A binder for the sulfur carrier protein ThiS from Idiomarina faced a chemically mixed site. Aliphatic side chains on β-strands lay beside loops and a helical segment bearing histidine, arginine and glutamate. Burying nonpolar surface is generally favorable, whereas burying polar groups carries a cost unless new partners replace the water they lose.

The target sequence was: MQITVNGKPETVNNSLRLSEFFEHQQINTAAIAVAVNGVVIHRENWHEHRLNNDDSLTIIQAVAGG

The starting antibody Fv was: VH: EVQLVQSGAEVKKPGASVKVSCKASGYTFTRYTIHWVRQAPGQGLEWIGYIIIYEDETTYARKFQGRVTMTADTSTSTVYMELSSLRSEDTAVYYCARYVRSGGKLSAYWGQGTLVTVSS VL: DVQVTQSPSSLSASVGDRVTITCRSSQSDELLQGFAFYSWYLHKPGKAPQLLIYEASNRASGVPDRFSGSGSGTDFTLTISSLQPEDFATYYCQQELMDIRTFGQGTKVEIK

Folding the sequences together gives this model.
């Protein structure tokens, strides 16, 4: 399936959970937040939230000192 | 019914460490998060951090990073919060809390509180 | 770090009064503001805190209708439509942003 991450298209496995997406992309999850289609998903819910085709992800990361 | 039972009051000297326990009772079969909050005498509420059970994932407020460690024993449904290098300012009532969503509404369940007194 | 400031720091009111408490976040970045969650708590001496409002406007389980929350961006409000004897307490707003929770300094609501 295809999703959008910070405005960039990405091809991922069907029915992927947010936690699996971060693991597969090797994203450092320290100090990040994610919204799916404009709705913020709490970290404790990442392992249950499944992505759908055409989902739009916005990922932000806090930069220490910055 | 969810209940959180904390360990008893503690008196410590400056420089020591304290380890407070928070045991969940009732049926728990999924992941859950335990938060810790304290209130020093005459002060407001202060969030310390949380631990996500089964993943041992922790997040601490900046003020406590380096001095606090949270751990869990899933076999006993118990979470521990250890605070090191104690100072008199750490004298407070320490609470654990769990948030549960049921029927589309959020509920917060709190431990009874643990008084930690740091005095010379 | 984000600072969360409540106004007023204290107030005196009578049973039946309408009470309004405000909460303001120091976070000026509009993108980060969209990732913040706001909650309101009630706290009485010798008791554990009580969750009143989560996600700005949702009442927690068992919380009476007289409690309501509203706001957006950096400004959030707790309203008690008709103060009851059990409502004399200290109220705290809390921001959650990037998994970090920050309490406001508290607002003490005292009987006039």
């Amino acid at each position: 399936m295809q999703i959008t991450v910070n405005g960039k298209p990405e091809t991922v496995n069907n029915s992927l959970r947010l936690s699996e997406f971060f693991e597969h992309q090797q994203i450092n999850t320290a100090a990040i937040a994610v919204a799916v289609n404009g709705v913020v998903i709490h970290r404790e819910n990442w392992h249950e939230h499944r992505l759908n085709n055409d989902d739009s992800l916005t990922i932000i990361q806090a930069v220490a000192g910055g | 019914e969810v209940q959180l039972v904390q360990s008893g009051a503690e008196v410590k000297k400056p420089g020591a460490s304290v380890k407070v326990s928070c045991k969940a009772s009732g049926y728990t079969f999924t992941r859950y998060t335990i938060h810790w909050v304290r209130q020093a005498p005459g002060q407001g509420l202060e969030w310390i951090g949380y631990i996500i059970i089964y993943e041992d994932e922790t997040t601490y407020a900046r003020k406590f990073q380096g001095r606090v460690t949270m751990t869990a024993d899933t076999s006993t449904s118990t979470v521990y919060m250890e605070l090191s290098s104690l100072r008199s300012e750490d004298t407070a009532v320490y609470y654990c809390a769990r948030y549960v969503r049921s029927g589309g509404k959020l509920s917060a369940y709190w431990g009874q509180g643990t008084l930690v007194t740091v005095s010379s | 770090d984000v600072q969360v400031t409540q106004s007023p720091s204290s107030l005196s009111a009578s049973v039946g009064d309408r009470v309004t408490i405000t909460c303001r976040s120091s976070q000026s970045d509009e993108l980060l503001q969209g990732f913040a969650f706001y909650s309101w708590y009630l706290h009485k001496p010798g008791k554990a805190p009580q969750l009143l409002i989560y996600e700005a406007s949702n009442r927690a389980s068992g919380v009476p209708d007289r409690f309501s929350g509203s706001g957006s961006g950096t400004d959030f409000t707790l309203t008690i439509s008709s103060l009851q004897p059990e409502d004399f307490a200290t109220y705290y707003c809390q921001q959650e942003l990037m998994d970090i929770r920050t309490f406001g300094q508290g607002t003490k609501v005292e009987i006039k």

Residues were numbered sequentially along each chain, not by an antibody scheme, and binder residues are marked heavy or light. All structures and outcomes were computed predictions, not laboratory measurements. Each mutant was made from, and compared with, the best design so far, called the baseline.

Heavy Y50->N + light F35->G yielded a binder predicted to grip the target less firmly than the starting baseline. The substitutions removed aromatic rings from CDR-H2 and CDR-L1. Neither design could be placed reliably on the target, so contacts could not explain the difference. Both substitutions were discarded.

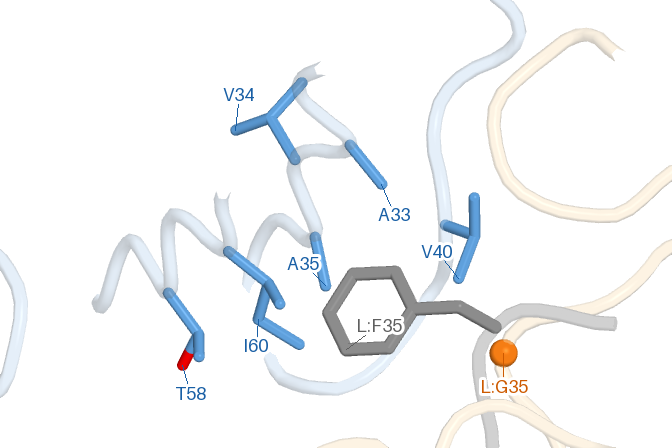
Light F35->G is shown with target A33, V34, A35, V40, T58 and I60, with the old side chain in gray, the new one in orange and target residues in blue. Each close-up shows one of several predicted models, with close polar atoms joined by dashes; the text counts only contacts that most of the models share.

With light M98->F, predicted affinity was raised relative to the baseline. The previously uncertain complex now had a defined arrangement, in which this CDR-L3 phenylalanine lay against target A31, I32, A33, I60, Q61 and A62. A rigid ring probably covered this largely nonpolar patch better than flexible methionine. The substitution was carried forward.

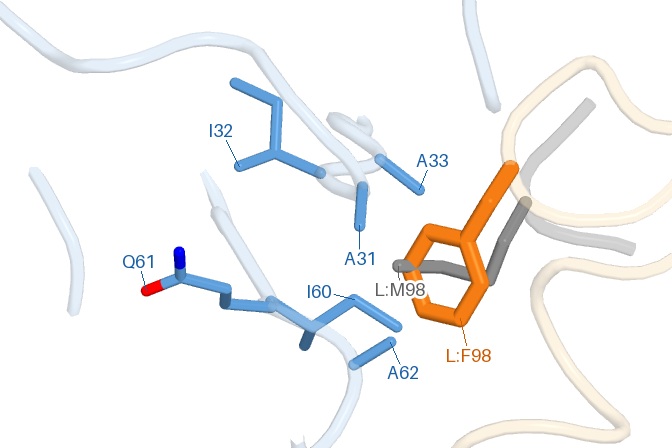
Light M98->F is shown with target A31, I32, A33, I60, Q61 and A62.

According to the prediction, heavy T33->R + light D99->L made the binder far worse at holding the target. In the baseline, heavy T33 in CDR-H1 grazed target E44, while light D99 in CDR-L3 formed a salt bridge with target R43 and a hydrogen bond to its backbone. The mutant had no dependable placement and was rejected. Crowding by arginine or loss of the aspartate's interactions could have been responsible.

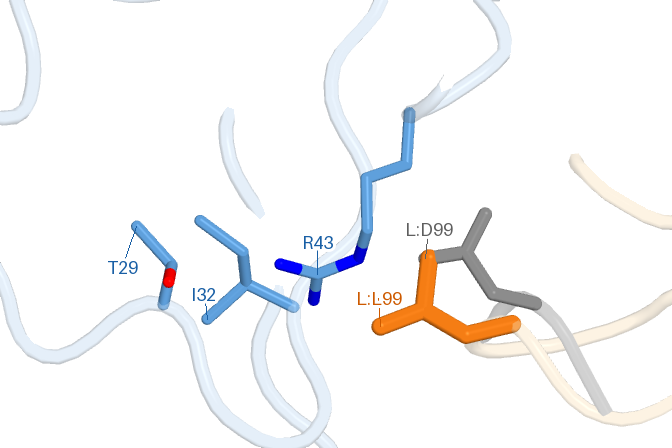
Light D99->L is overlaid on the earlier design's pose, with target T29, I32 and R43.

Heavy Y54->R was computed to be about equivalent to the baseline. The CDR-H2 tyrosine had made no persistent contact, and arginine gained a salt bridge with target E48, but heavy R31 stopped packing against target H47. The gain and loss may have offset each other. Tyrosine was retained.

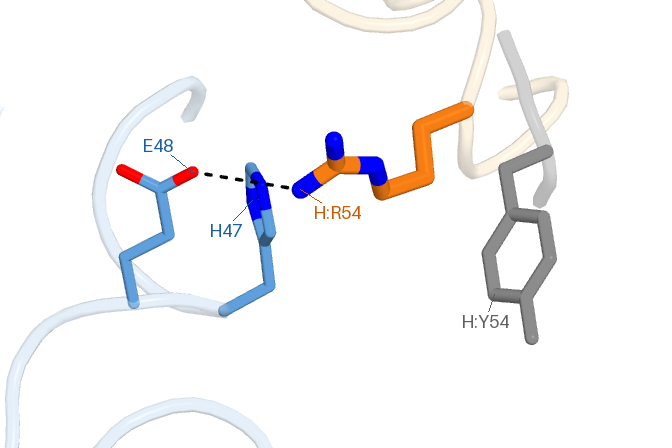
Heavy Y54->R is shown with target H47 and E48.

Versus the baseline, light L32->Y was predicted to bind better. Leucine at this CDR-L1 position had only brushed target I60, whereas tyrosine packed against it and hydrogen-bonded to the backbone of target Q61. A ring bearing a hydroxyl appeared to suit a spot where nonpolar surface adjoined an accessible backbone. This mutant became the baseline.

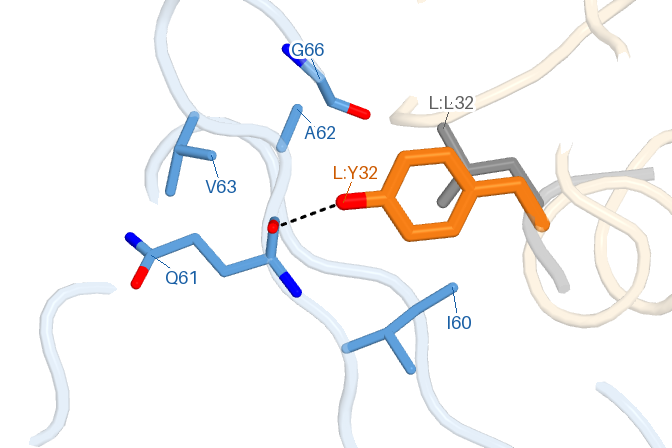
Light L32->Y is shown with target I60, Q61, A62, V63 and G66.

Heavy T33->Y + heavy Y50->E gave a binder expected to grip far less firmly than the baseline. Heavy T33 had been hydrogen-bonded to target E44, and heavy Y50 had lightly touched target R43. The mutant lacked a reliable binding mode and was dropped. A bulky ring or an added negative charge near target E44 may have been unfavorable, but the effects were not separated.

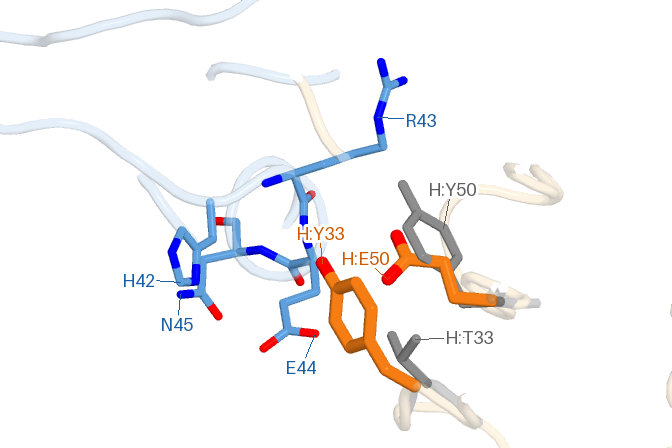
Heavy T33->Y + heavy Y50->E is overlaid on the earlier design's pose, with target H42, R43, E44 and N45.

With light F37->V, modelled affinity was neither appreciably raised nor lowered. Valine at this CDR-L1 position met target V40 and H42, as phenylalanine had. Light F35 lost its packing against target V40, while heavy T33 gained packing against target E44 and light E96 against target H42, which may have compensated. The baseline kept phenylalanine.

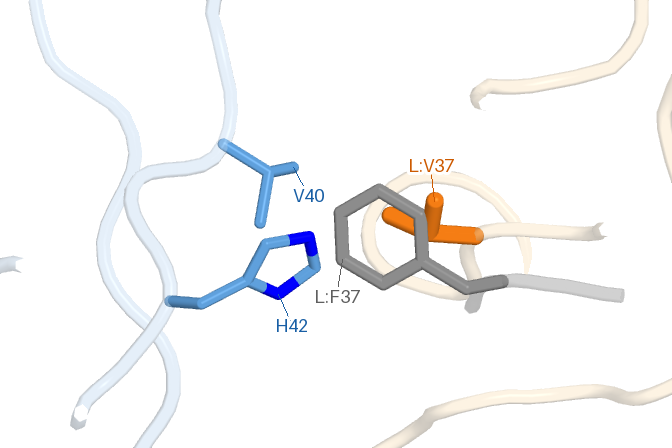
Light F37->V is shown with target V40 and H42.

In the prediction, light F35->V made the binder much worse at holding the target. This CDR-L1 phenylalanine had spanned target A33, V34, A35, V40, T58 and I60, and with valine no trustworthy complex emerged. Because valine is also hydrophobic, the result suggested that this patch needed the reach and broad face of the ring. Phenylalanine stayed.

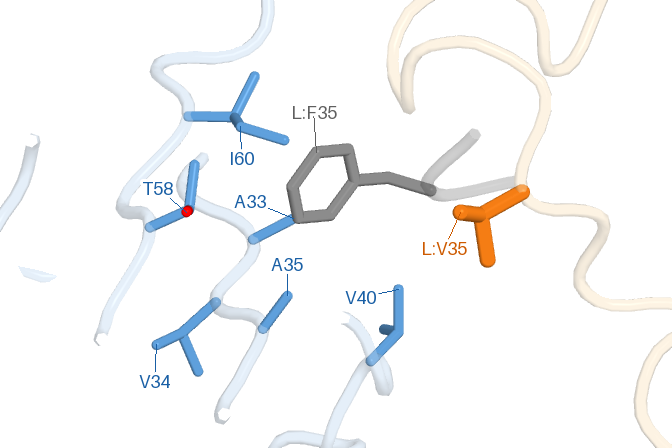
Light F35->V is shown with target A33, V34, A35, V40, T58 and I60.

Light L31->E + light Y32->L was far weaker than the baseline in computed binding. Both original CDR-L1 residues had rested on target I60, and the tyrosine had also bonded to the backbone of target Q61. The mutant could not be positioned with confidence and was rejected. Placing a charge beside isoleucine and removing the tyrosine were both plausible causes.

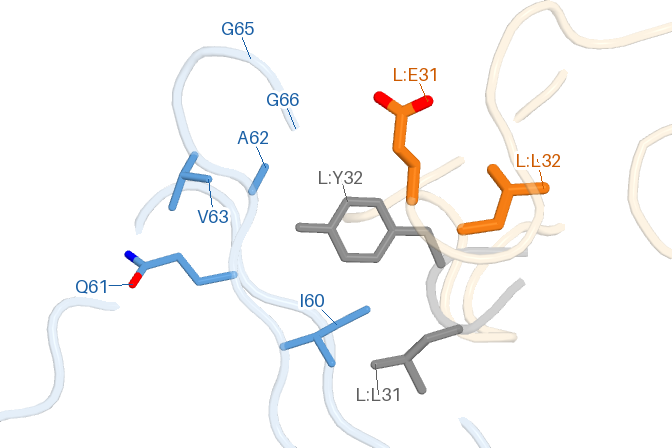
Light L31->E + light Y32->L is overlaid on the earlier design's pose, with target I60, Q61, A62 and V63.

Compared with the baseline, heavy R31->S + light F98->L was predicted to bind worse. Heavy R31 in CDR-H1 had packed against target E44 and H47, hydrogen-bonding to the backbone of the former and to the latter, whereas serine made no lasting contact. Light L98 kept most of the phenylalanine's contacts but no longer reached target Q61. Either loss could have contributed, and neither substitution was kept.

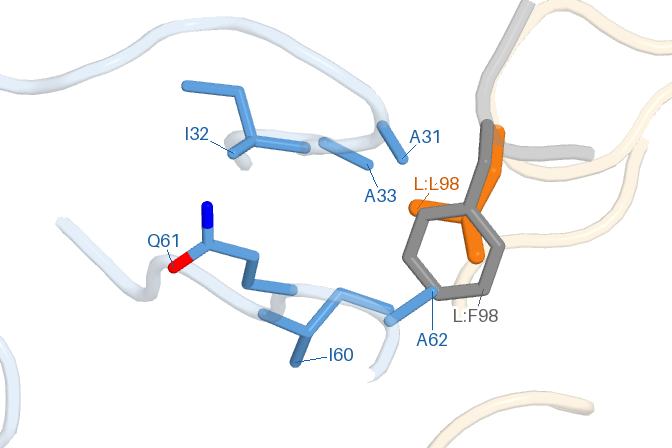
Light F98->L is shown with target A31, I32, A33, I60, Q61 and A62.

Light D99->Y produced a binder whose modelled grip was less firm than the baseline's. Tyrosine gave up the salt bridge with target R43 and lay against target H42, R43 and W46. Meanwhile, heavy Y54 replaced heavy R31 in packing against target H47. The wider contact apparently did not repay the added bulk or the lost charge pairing, and aspartate remained.

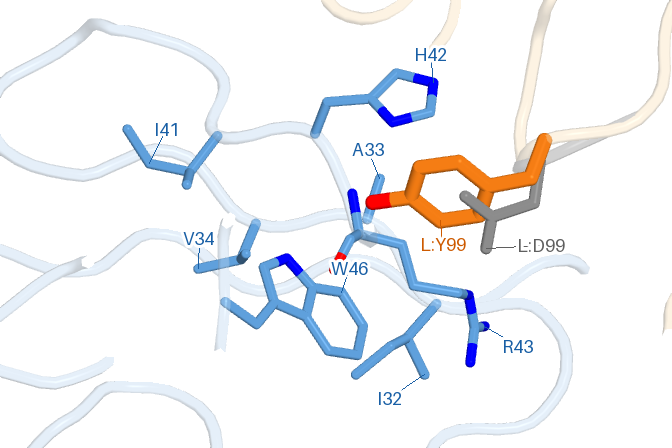
Light D99->Y is shown with target residues including I41, H42, R43 and W46.

For heavy Y54->R + light D99->G, predicted affinity was raised above the baseline. Heavy R54, replacing a tyrosine with no stable contact, sat near the like-charged target R17. Light G99 only grazed target R43, without the aspartate's salt bridge. Heavy Y50 gained packing against target E44 and heavy E55 against target H47, and light E55 gained a hydrogen bond to target H42. Heavy R31 and T33 lost their hydrogen bonds to target E44, and heavy E57 its salt bridge with target R43.

The contacts at the substituted positions did not explain the gain, although glycine may have let the interface resettle. Heavy Y54->R alone had been neutral, but on an earlier baseline, so the cause remained uncertain. Both substitutions were carried forward.

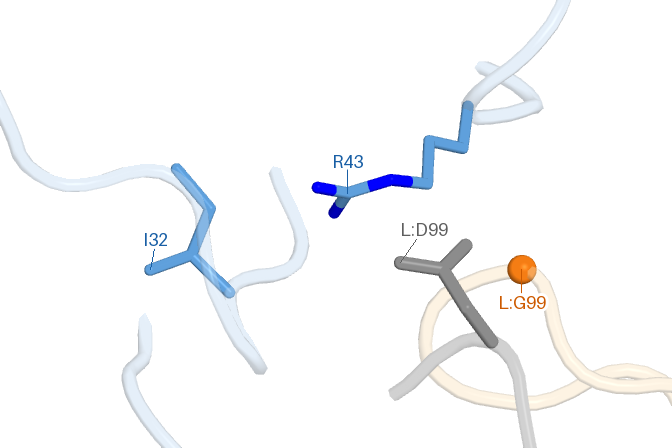
Light D99->G is shown with target I32 and R43.

According to the prediction, light E30->P + light G34->A made the binder better at holding the target. Light position 30 made no sustained contact before or after, and light position 34 continued to skim target V40. Elsewhere, heavy H35 gained a hydrogen bond to target E44. Both substitutions restrict backbone freedom, so either may have steadied CDR-L1. The pair entered the baseline.

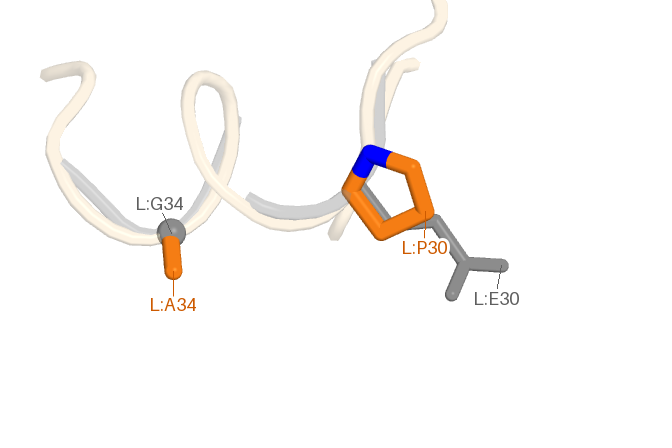
Light E30->P + light G34->A is shown, with no target residue close enough to be drawn.

Against that baseline, heavy G103->R + light L97->F was computed to be far weaker. Neither original residue, in CDR-H3 and CDR-L3 respectively, had consistently touched the target, so lost direct contacts did not explain why the mutant had no reliable placement. The larger side chains may have disturbed the shape of the loops. Both were rejected.

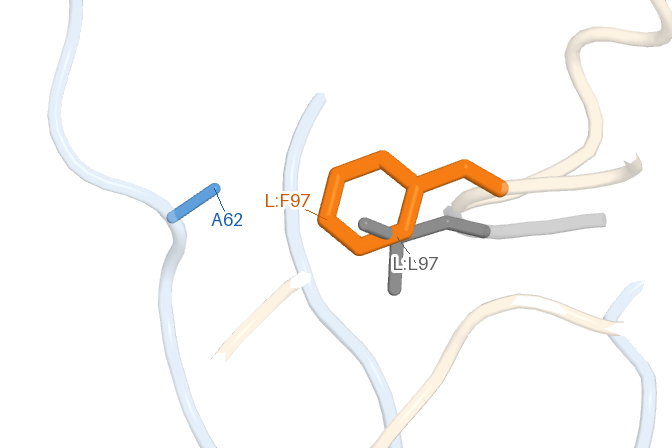
Light L97->F is shown with target A62.

Versus the baseline, light Y32->M + light G99->Y was predicted to bind far worse. Light Y32 had packed against target I60 and A62 and hydrogen-bonded to the backbone of target V63, while light G99 had just reached target R43. The mutant gave no well-defined complex and was discarded. Earlier single substitutions had favored tyrosine at light 32 and disfavored it at light 99, so both changes may have contributed.

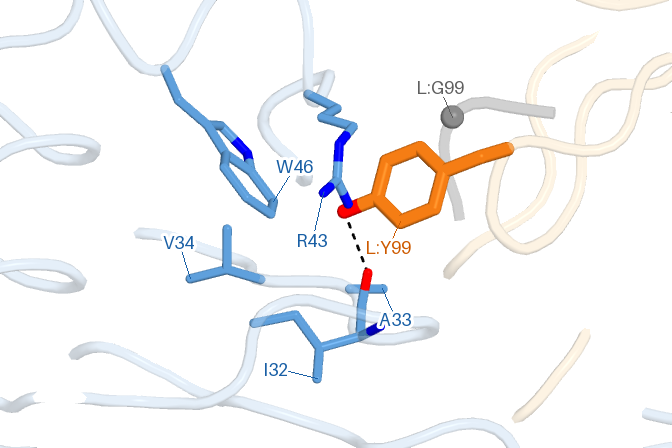
Light G99->Y is shown with target I32, A33, V34, R43 and W46.

Light F37->V, repeated on the current baseline, yielded a binder expected to grip far less firmly. Phenylalanine now contacted target I41 as well as V40 and H42, and valine did not reach I41. Light E55 also lost its hydrogen bond to target H42, although heavy E57 regained a salt bridge with target R43. The interface had apparently come to depend on a ring that was once dispensable, and phenylalanine was kept.

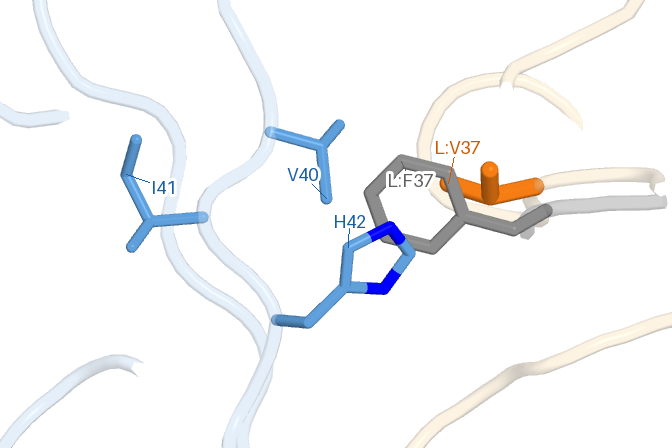
Light F37->V is shown with target V40, I41 and H42.

With heavy R54->N, predicted affinity was essentially unchanged from the baseline. Asparagine removed the positive charge near target R17 but made no regular contact of its own, suggesting that the repulsion had cost little. Arginine was retained.

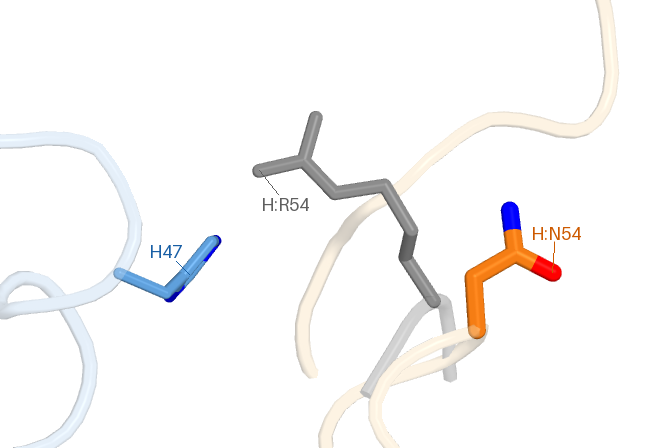
Heavy R54->N is shown with target H47.

The best design overall carried heavy Y54->R + light E30->P + light L32->Y + light G34->A + light M98->F + light D99->G. It was predicted to bind far better than the starting Fv, although its interface was modelled with only moderate confidence.

Its sequence was: VH: EVQLVQSGAEVKKPGASVKVSCKASGYTFTRYTIHWVRQAPGQGLEWIGYIIIREDETTYARKFQGRVTMTADTSTSTVYMELSSLRSEDTAVYYCARYVRSGGKLSAYWGQGTLVTVSS VL: DVQVTQSPSSLSASVGDRVTITCRSSQSDPLYQAFAFYSWYLHKPGKAPQLLIYEASNRASGVPDRFSGSGSGTDFTLTISSLQPEDFATYYCQQELFGIRTFGQGTKVEIK

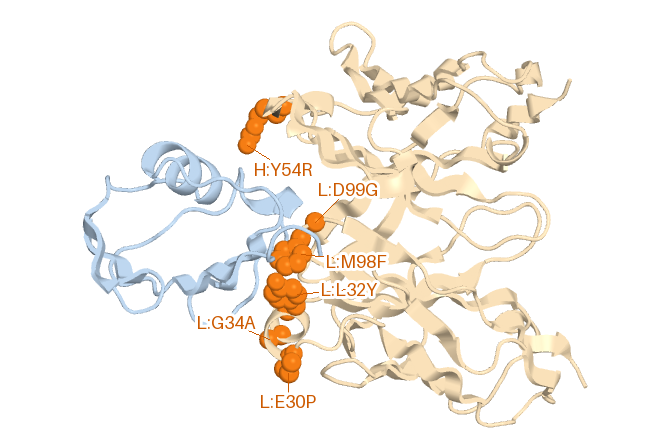
The final complex is shown with the target in pale blue, the binder in pale orange and the side chains that differ from the start as orange spheres.

Taken together, the predictions favored light-chain aromatic rings over the target's nonpolar strands and adjoining loops. Light F98 covered target A31 to A33 and I60, light F35 spanned target A33 to A35, V40, T58 and I60, and light F37 met target V40 to H42. Light Y32 joined light L31 against target I60 while hydrogen-bonding to nearby backbone. The polar part of the site had polar partners, although these were never varied: light E55 and E96 hydrogen-bonded to target H42, and heavy H35 and light R101 engaged target E44. Heavy Y50, I52 and E55 added packing around target E44 and H47.

The predictions also favored proline at light 30, alanine at light 34 and glycine at light 99, each only as part of a pair, while heavy 54 tolerated quite different side chains. They disfavored valine at light 35 and, in the final setting, at light 37, as well as tyrosine at light 99. Pairs that enlarged heavy 33, put a charge at light 31 or added bulk at heavy 103 and light 97 also fared poorly. Preserving aromatic coverage was a better guide to predicted binding than adding salt bridges.